A tyrosine stands near one end of this binding site, on a helix that continues through a stretch of alanine and leucine, beside a second helix rich in charged residues. The site belongs to a putative pterin-4-alpha-carbinolamine dehydratase from Micromonosporaceae, and the binder is a helical miniprotein of 65 residues.

Target sequence: MRALFGGRAKHDYLSDALTLLSGWTREGEQIRRTLVIDDTQHAALTERVKVVADALHLRPEISRRADRTQIRVGHGQEPLSEGEVLLAARIEDAYRAVTQS

Starting binder: SLTPEEQAENTLTALLETLLEIMANQDDPGDPGAQRRIAELERIYGRLAARWSALLEEVARLRAQ

Every structure and binding effect here comes from computation, not from experiment. Each design alters the incumbent, the best binder so far, which at first is the starting sequence.

What does tyrosine in place of Leu19 do to binding? This leucine, on the binder's first helix, rests against the target's Tyr13 and Ala17.

Prediction: It should weaken binding. The variant has no reliable bound structure, so its contacts are unknown, but a larger ring may not fit where leucine meets the target helix.

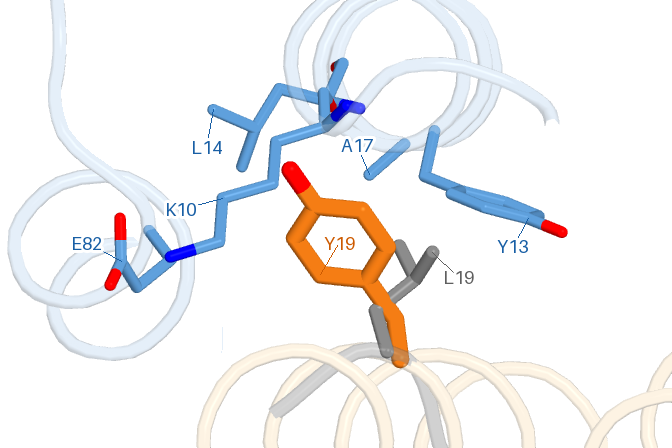
Tyrosine (orange) in place of Leu19 (gray), overlaid on the incumbent's pose near target Tyr13 and Ala17 (blue). Dashes in these pictures mark polar contacts in a single prediction; the text counts only contacts that most of the models share.

Would you expect phenylalanine in place of Glu42 to loosen the binder's hold? From the second helix, this glutamate just grazes the target's Phe5, Gly6, Gly7 and Tyr13.

Prediction: Yes, the modelled hold loosens, and no dependable pose emerges. The nearby target rings might seem to invite another, but this edge of the site may be too exposed to reward one.

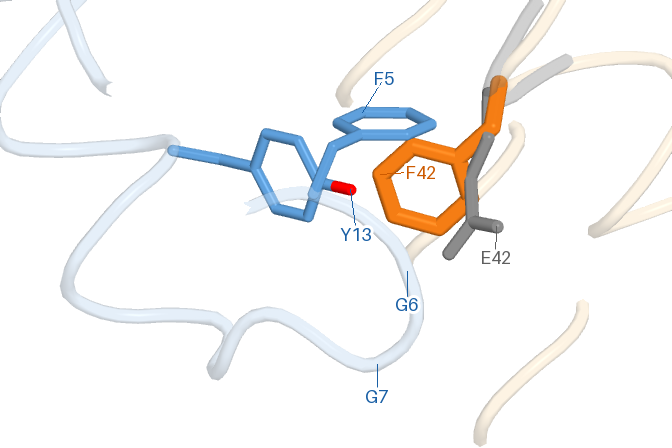
Phenylalanine in place of Glu42, overlaid near target Phe5, Gly6, Gly7 and Tyr13.

Is tryptophan in place of both Leu12 and Glu42 likely to hurt the interaction? Binder Leu12, on the first helix, lies against target Leu20, while Glu42 skims the target's loop at Phe5.

Prediction: Yes, it is expected to hurt. The binder cannot be placed with confidence. Either bulky ring could be hard to accommodate, and this design does not separate their effects.

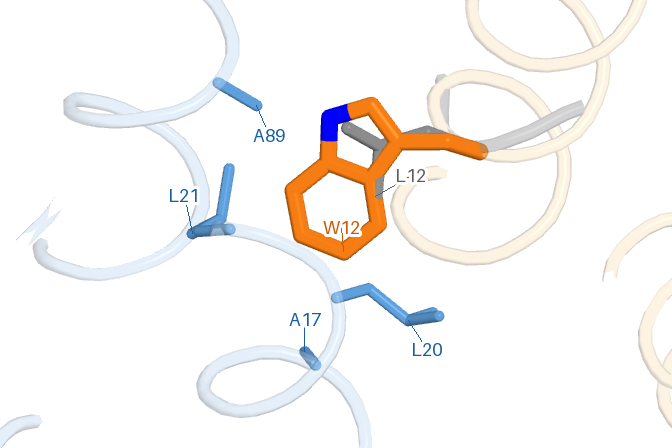
Tryptophan in place of Leu12, overlaid near target Ala17, Leu20 and Leu21.

Do methionine in place of Ile22 and lysine in place of Asp27 strengthen binding? Late in the binder's first helix, Ile22 leans on target Tyr13 and Asp27 forms a salt bridge with target Lys10.

Prediction: No, computed binding gets much weaker, with no trustworthy pose. Reversing the charge plausibly turns attraction to Lys10 into repulsion, though a more flexible side chain against Tyr13 may also cost something.

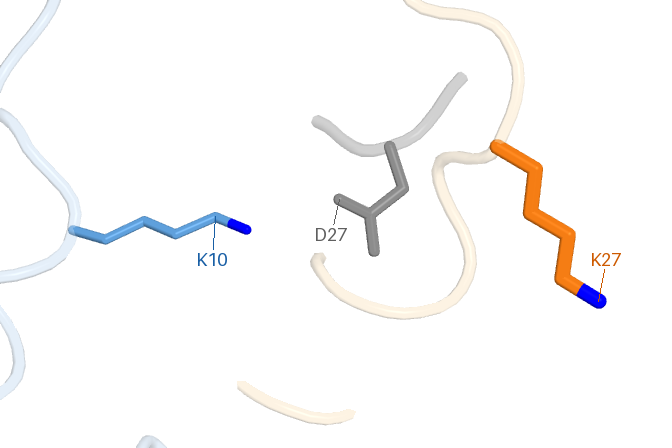
Lysine in place of Asp27, overlaid near target Lys10.

What does leucine in place of Glu42 do to binding? The binder's glutamate sits at the fringe of target Tyr13 and the glycine-containing loop.

Prediction: It sharply weakens modelled binding and leaves the pose uncertain. Since leucine is smaller than phenylalanine yet also loses, the missing carboxylate seems a better explanation than bulk alone.

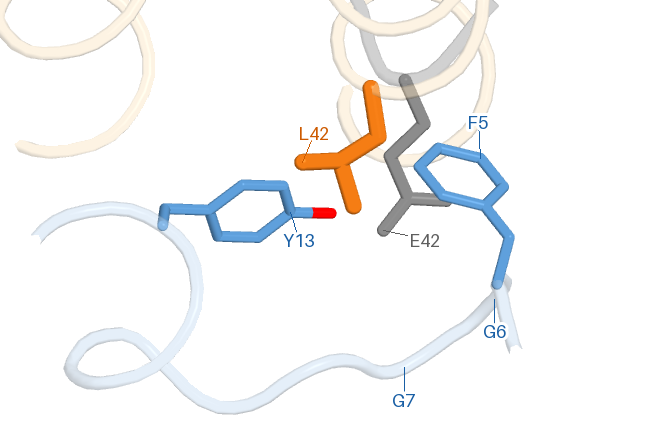
Leucine in place of Glu42, overlaid near target Phe5 and Tyr13.

Would you expect methionine in place of both Arg43 and Trp52 to loosen the hold? Both lie on the binder's second helix, where Arg43 has no lasting target contact and Trp52 covers target Leu20.

Prediction: Yes, the hold is expected to loosen, and no clear pose results. Methionine may cover Leu20 less well than a broad ring, but removing the arginine could also affect the binder's own helix.

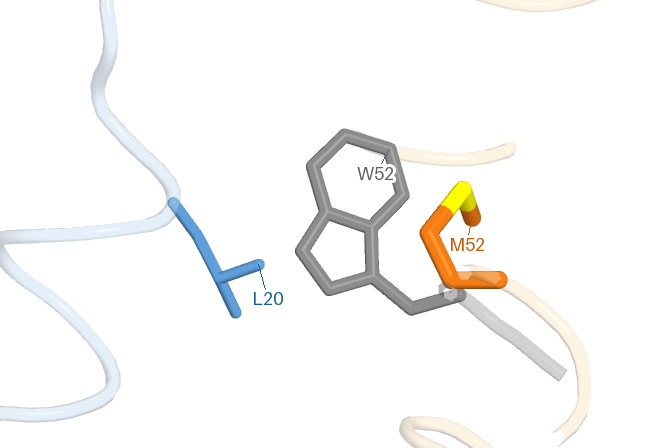
Methionine in place of Trp52, overlaid near target Leu20.

Could you say whether phenylalanine in place of Leu15, with valine in place of Glu42, is likely to hurt the interaction? Binder Leu15, on the first helix, touches target Leu20, and Glu42 brushes target Tyr13.

Prediction: Yes, it should hurt badly. Without a credible pose, the cause stays open: phenylalanine may crowd Leu20, while valine removes a charge and is poorly suited to helices.

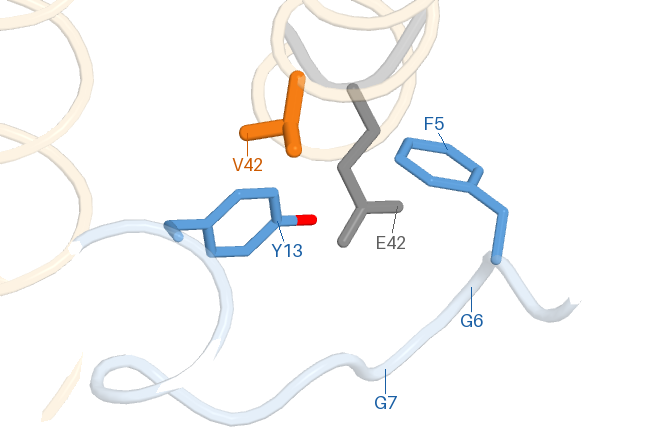
Valine in place of Glu42, overlaid near target Phe5, Gly6, Gly7 and Tyr13.

Does phenylalanine in place of both Leu19 and Glu42 strengthen binding? Binder Leu19 presses on target Tyr13 and Ala17, whereas Glu42 only just reaches that tyrosine.

Prediction: No, predicted binding is far weaker, and the contacts cannot be assigned. Both positions have already fared poorly with a ring on their own, which suggests that surrounding Tyr13 with aromatics does not suit this site.

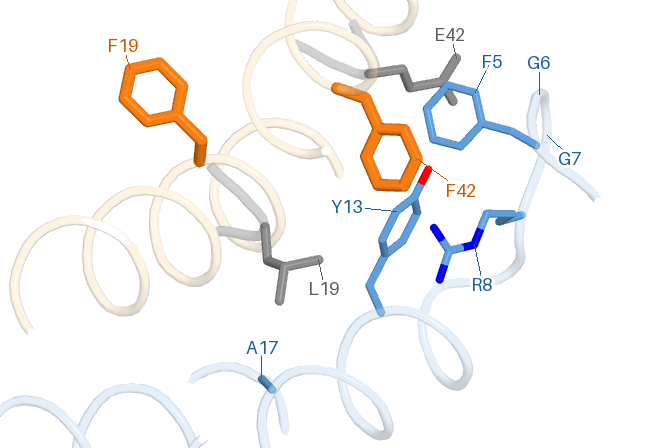
Phenylalanine in place of Leu19 and Glu42, overlaid near target Phe5, Tyr13 and Ala17.

What do aspartate in place of Glu42 and glutamate in place of Tyr45 do to binding? On the binder's second helix, both lightly touch target Phe5, and Tyr45 also grazes target Asp16.

Prediction: They weaken computed binding and give no settled pose, so the starting sequence remains the incumbent. Aspartate keeps the charge but may lack the reach, and the new glutamate may repel Asp16.

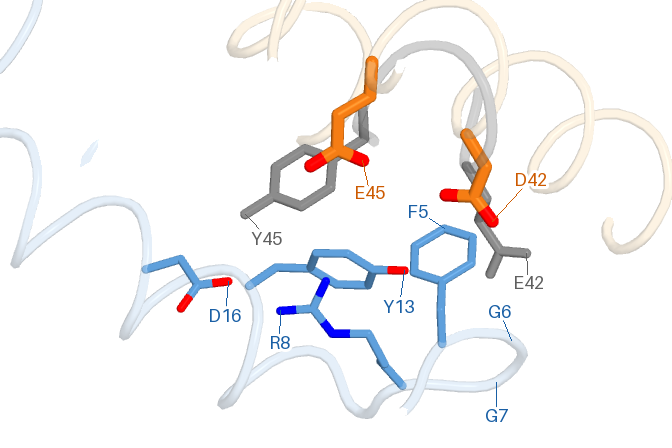
Aspartate in place of Glu42 and glutamate in place of Tyr45, overlaid near target Phe5, Tyr13 and Asp16.

Would you expect tyrosine in place of Glu9, with isoleucine in place of Leu16, to loosen the hold? On the binder's first helix, Glu9 lies along target Arg96 in a salt bridge, and Leu16 meets target Ala17 and Ala89.

Prediction: No, the modelled hold tightens, and both changes pass into a new incumbent. Tyr9 rests against target Glu92 and Arg96, while Ile16 meets target Leu20, Leu21 and Ala89. Binder Glu6 takes over the bridge to Arg96, Glu5 hydrogen-bonds to target Gln100, and Met23 gains a backbone hydrogen bond to target Lys10, although Trp52 loses contact with target Leu20. The first helix may be better seated, but neither change can be credited alone.

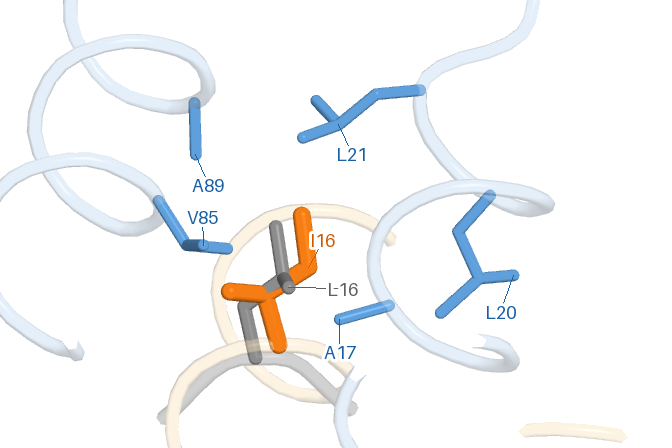
Isoleucine in place of Leu16, with target Ala17, Leu20, Leu21 and Ala89.

Are leucine in place of Ile16 and methionine in place of the binder's Leu20 likely to hurt the interaction? The isoleucine contacts target Leu20, Leu21 and Ala89, and binder Leu20 sits against target Glu82 and Leu86.

Prediction: Yes, the expected harm is large, and no reliable pose remains. Both replacements are hydrophobic, so shape probably matters at one or both of these central positions.

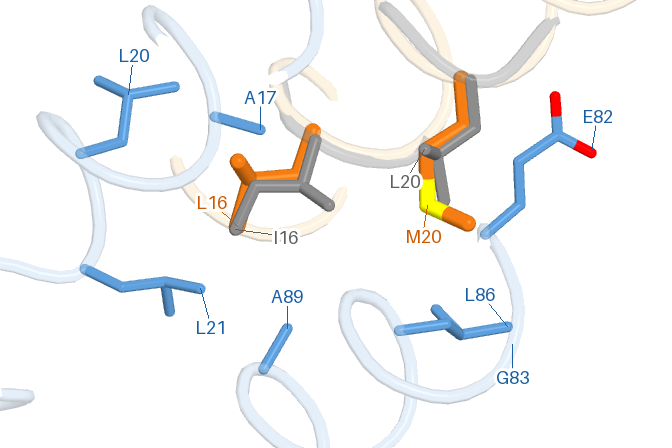
Leucine in place of Ile16 and methionine in place of binder Leu20, overlaid near target Leu21, Glu82, Leu86 and Ala89.

Does lysine in place of Leu12 strengthen binding? This binder leucine makes a hydrophobic contact with target Leu20.

Prediction: Yes, it greatly strengthens computed binding, and Lys12 joins the incumbent. Lysine still touches Leu20, presumably through its hydrocarbon stem. Binder Tyr9 now hydrogen-bonds to both the side chain and backbone of target Asp93, and binder Glu5 leaves target Gln100 to replace Glu6 in the bridge to target Arg96. A charged tip facing water may suit this rim, though the local contact does not explain so large a gain.

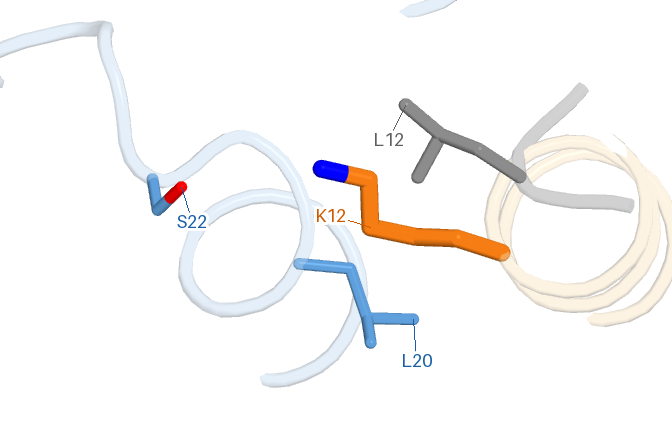
Lysine in place of Leu12, with target Leu20 and Ser22.

What does methionine in place of Ile16 do to binding? In the incumbent, this isoleucine nestles against target Leu20 and Leu21.

Prediction: It should weaken binding severely. Methionine keeps both contacts and adds target Ala17 and Val85, yet the binder loses the Glu5 salt bridge and the backbone hydrogen bonds involving target Asp93 and Lys10. The longer side chain may shift the helix, gaining local contact at the expense of both ends.

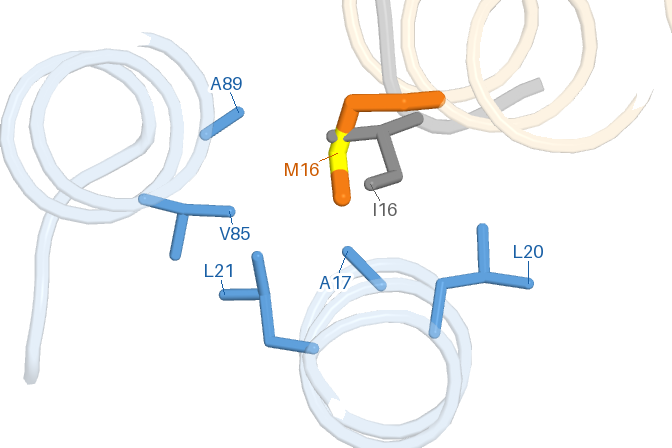
Methionine in place of Ile16, with target Ala17, Leu20, Leu21 and Val85.

Would you expect tyrosine in place of Lys12, with glutamate in place of Asp27, to loosen the hold? Binder Lys12 touches target Leu20, and Asp27 pairs with target Lys10 while lying near the like charge of target Glu82.

Prediction: Yes, the predicted hold loosens greatly. Tyr12 keeps the Leu20 contact and hydrogen-bonds to that residue's backbone, but Glu27 loses the salt bridge and stays near Glu82. The binder's Glu5 bridge and the backbone bonds involving target Asp93 and Lys10 also go. These losses probably outweigh the new bond, whichever change causes them.

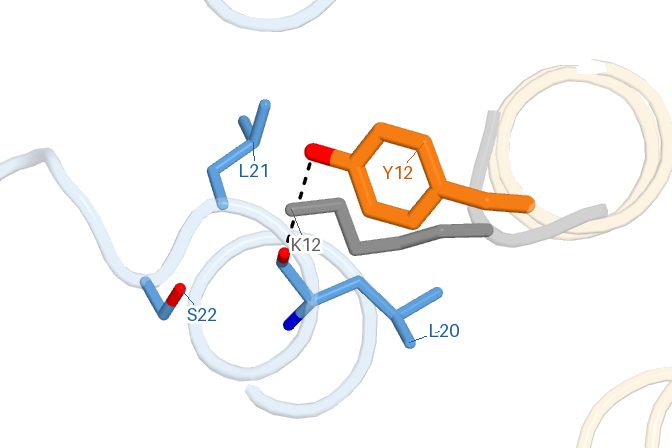
Tyrosine in place of Lys12, with target Leu20, Leu21 and Ser22.

Could you say whether lysine in place of Glu6, with asparagine in place of Tyr9, is likely to hurt the interaction? Binder Glu6 only brushes target Arg96, while Tyr9 lies against it and hydrogen-bonds to target Asp93.

Prediction: Yes, the modelled interaction suffers heavily. Lys6 meets target Gln100, Asn9 still touches Arg96, and binder Ile16 regains target Ala89, but the Asp93 bonds and the binder's Glu5 bridge disappear. Asparagine is probably too short to reach Asp93, and lysine may be unwelcome near Arg96.

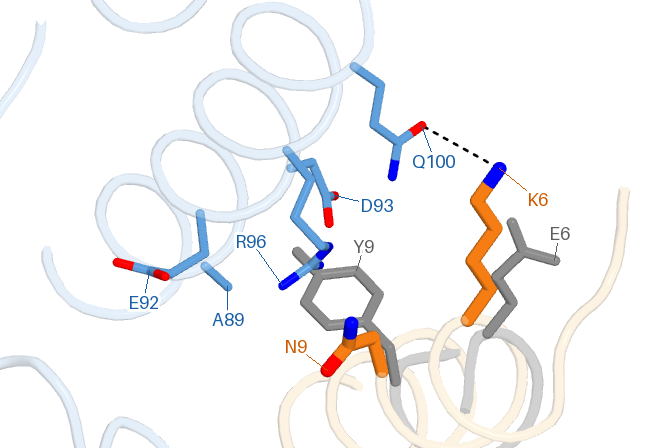
Lysine in place of Glu6 and asparagine in place of Tyr9, with target Asp93, Arg96 and Gln100.

Do glutamine in place of Glu5 and aspartate in place of Tyr9 strengthen binding? Binder Glu5 bridges to target Arg96, and Tyr9 engages both that arginine and target Asp93.

Prediction: No, computed binding gets weaker, and the incumbent stands. Gln5 finds no steady partner, while Asp9 touches Arg96 without bonding to Asp93. As with asparagine, a short side chain seems unable to stand in for tyrosine, though the lost bridge may share the blame.

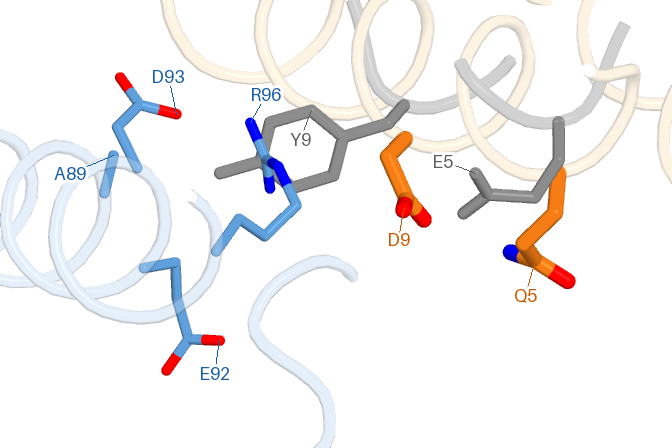
Glutamine in place of Glu5 and aspartate in place of Tyr9, with target Glu92, Asp93 and Arg96.

The best design overall carries tyrosine in place of Glu9, lysine in place of Leu12 and isoleucine in place of Leu16. It ranks far above the start, with a confidently predicted interface.

Final binder: SLTPEEQAYNTKTALIETLLEIMANQDDPGDPGAQRRIAELERIYGRLAARWSALLEEVARLRAQ

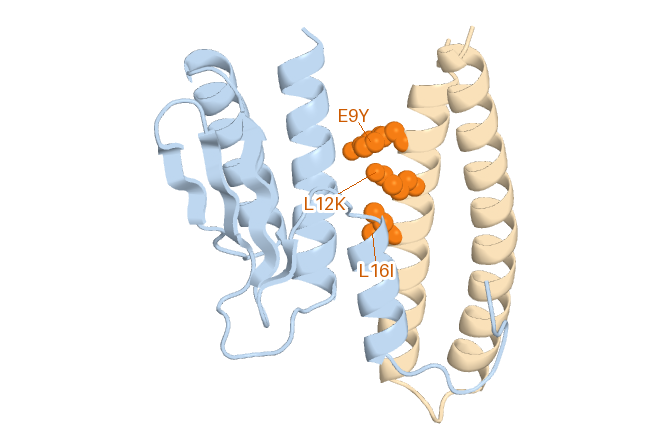
The whole final complex, with the target pale blue, the binder pale orange and the side chains that differ from the start as orange spheres.

Against this target, the predictions favor a first helix with an aliphatic middle. Binder Leu15 and Ile16 cover target Leu20, binder Leu20 meets target Val85 and Leu86, and binder Leu19, Ile22 and Met23 gather around target Tyr13. Polar anchors flank that core. At one end, binder Glu5 pairs with target Arg96 and Tyr9 reaches target Asp93; at the other, binder Gln26 bonds to the backbone of target Arg8 and Asp27 pairs with target Lys10. Lysine is preferred to leucine at binder position 12. The second helix supplies Trp52 against target Leu20 and Glu42, which hydrogen-bonds to target Tyr13 in the final model.

The predictions disfavor rings at binder position 19, hydrophobic residues at 42 and methionine at 16. On the less direct evidence of paired changes, they also argue against shortening Tyr9 or replacing Asp27 with lysine or glutamate.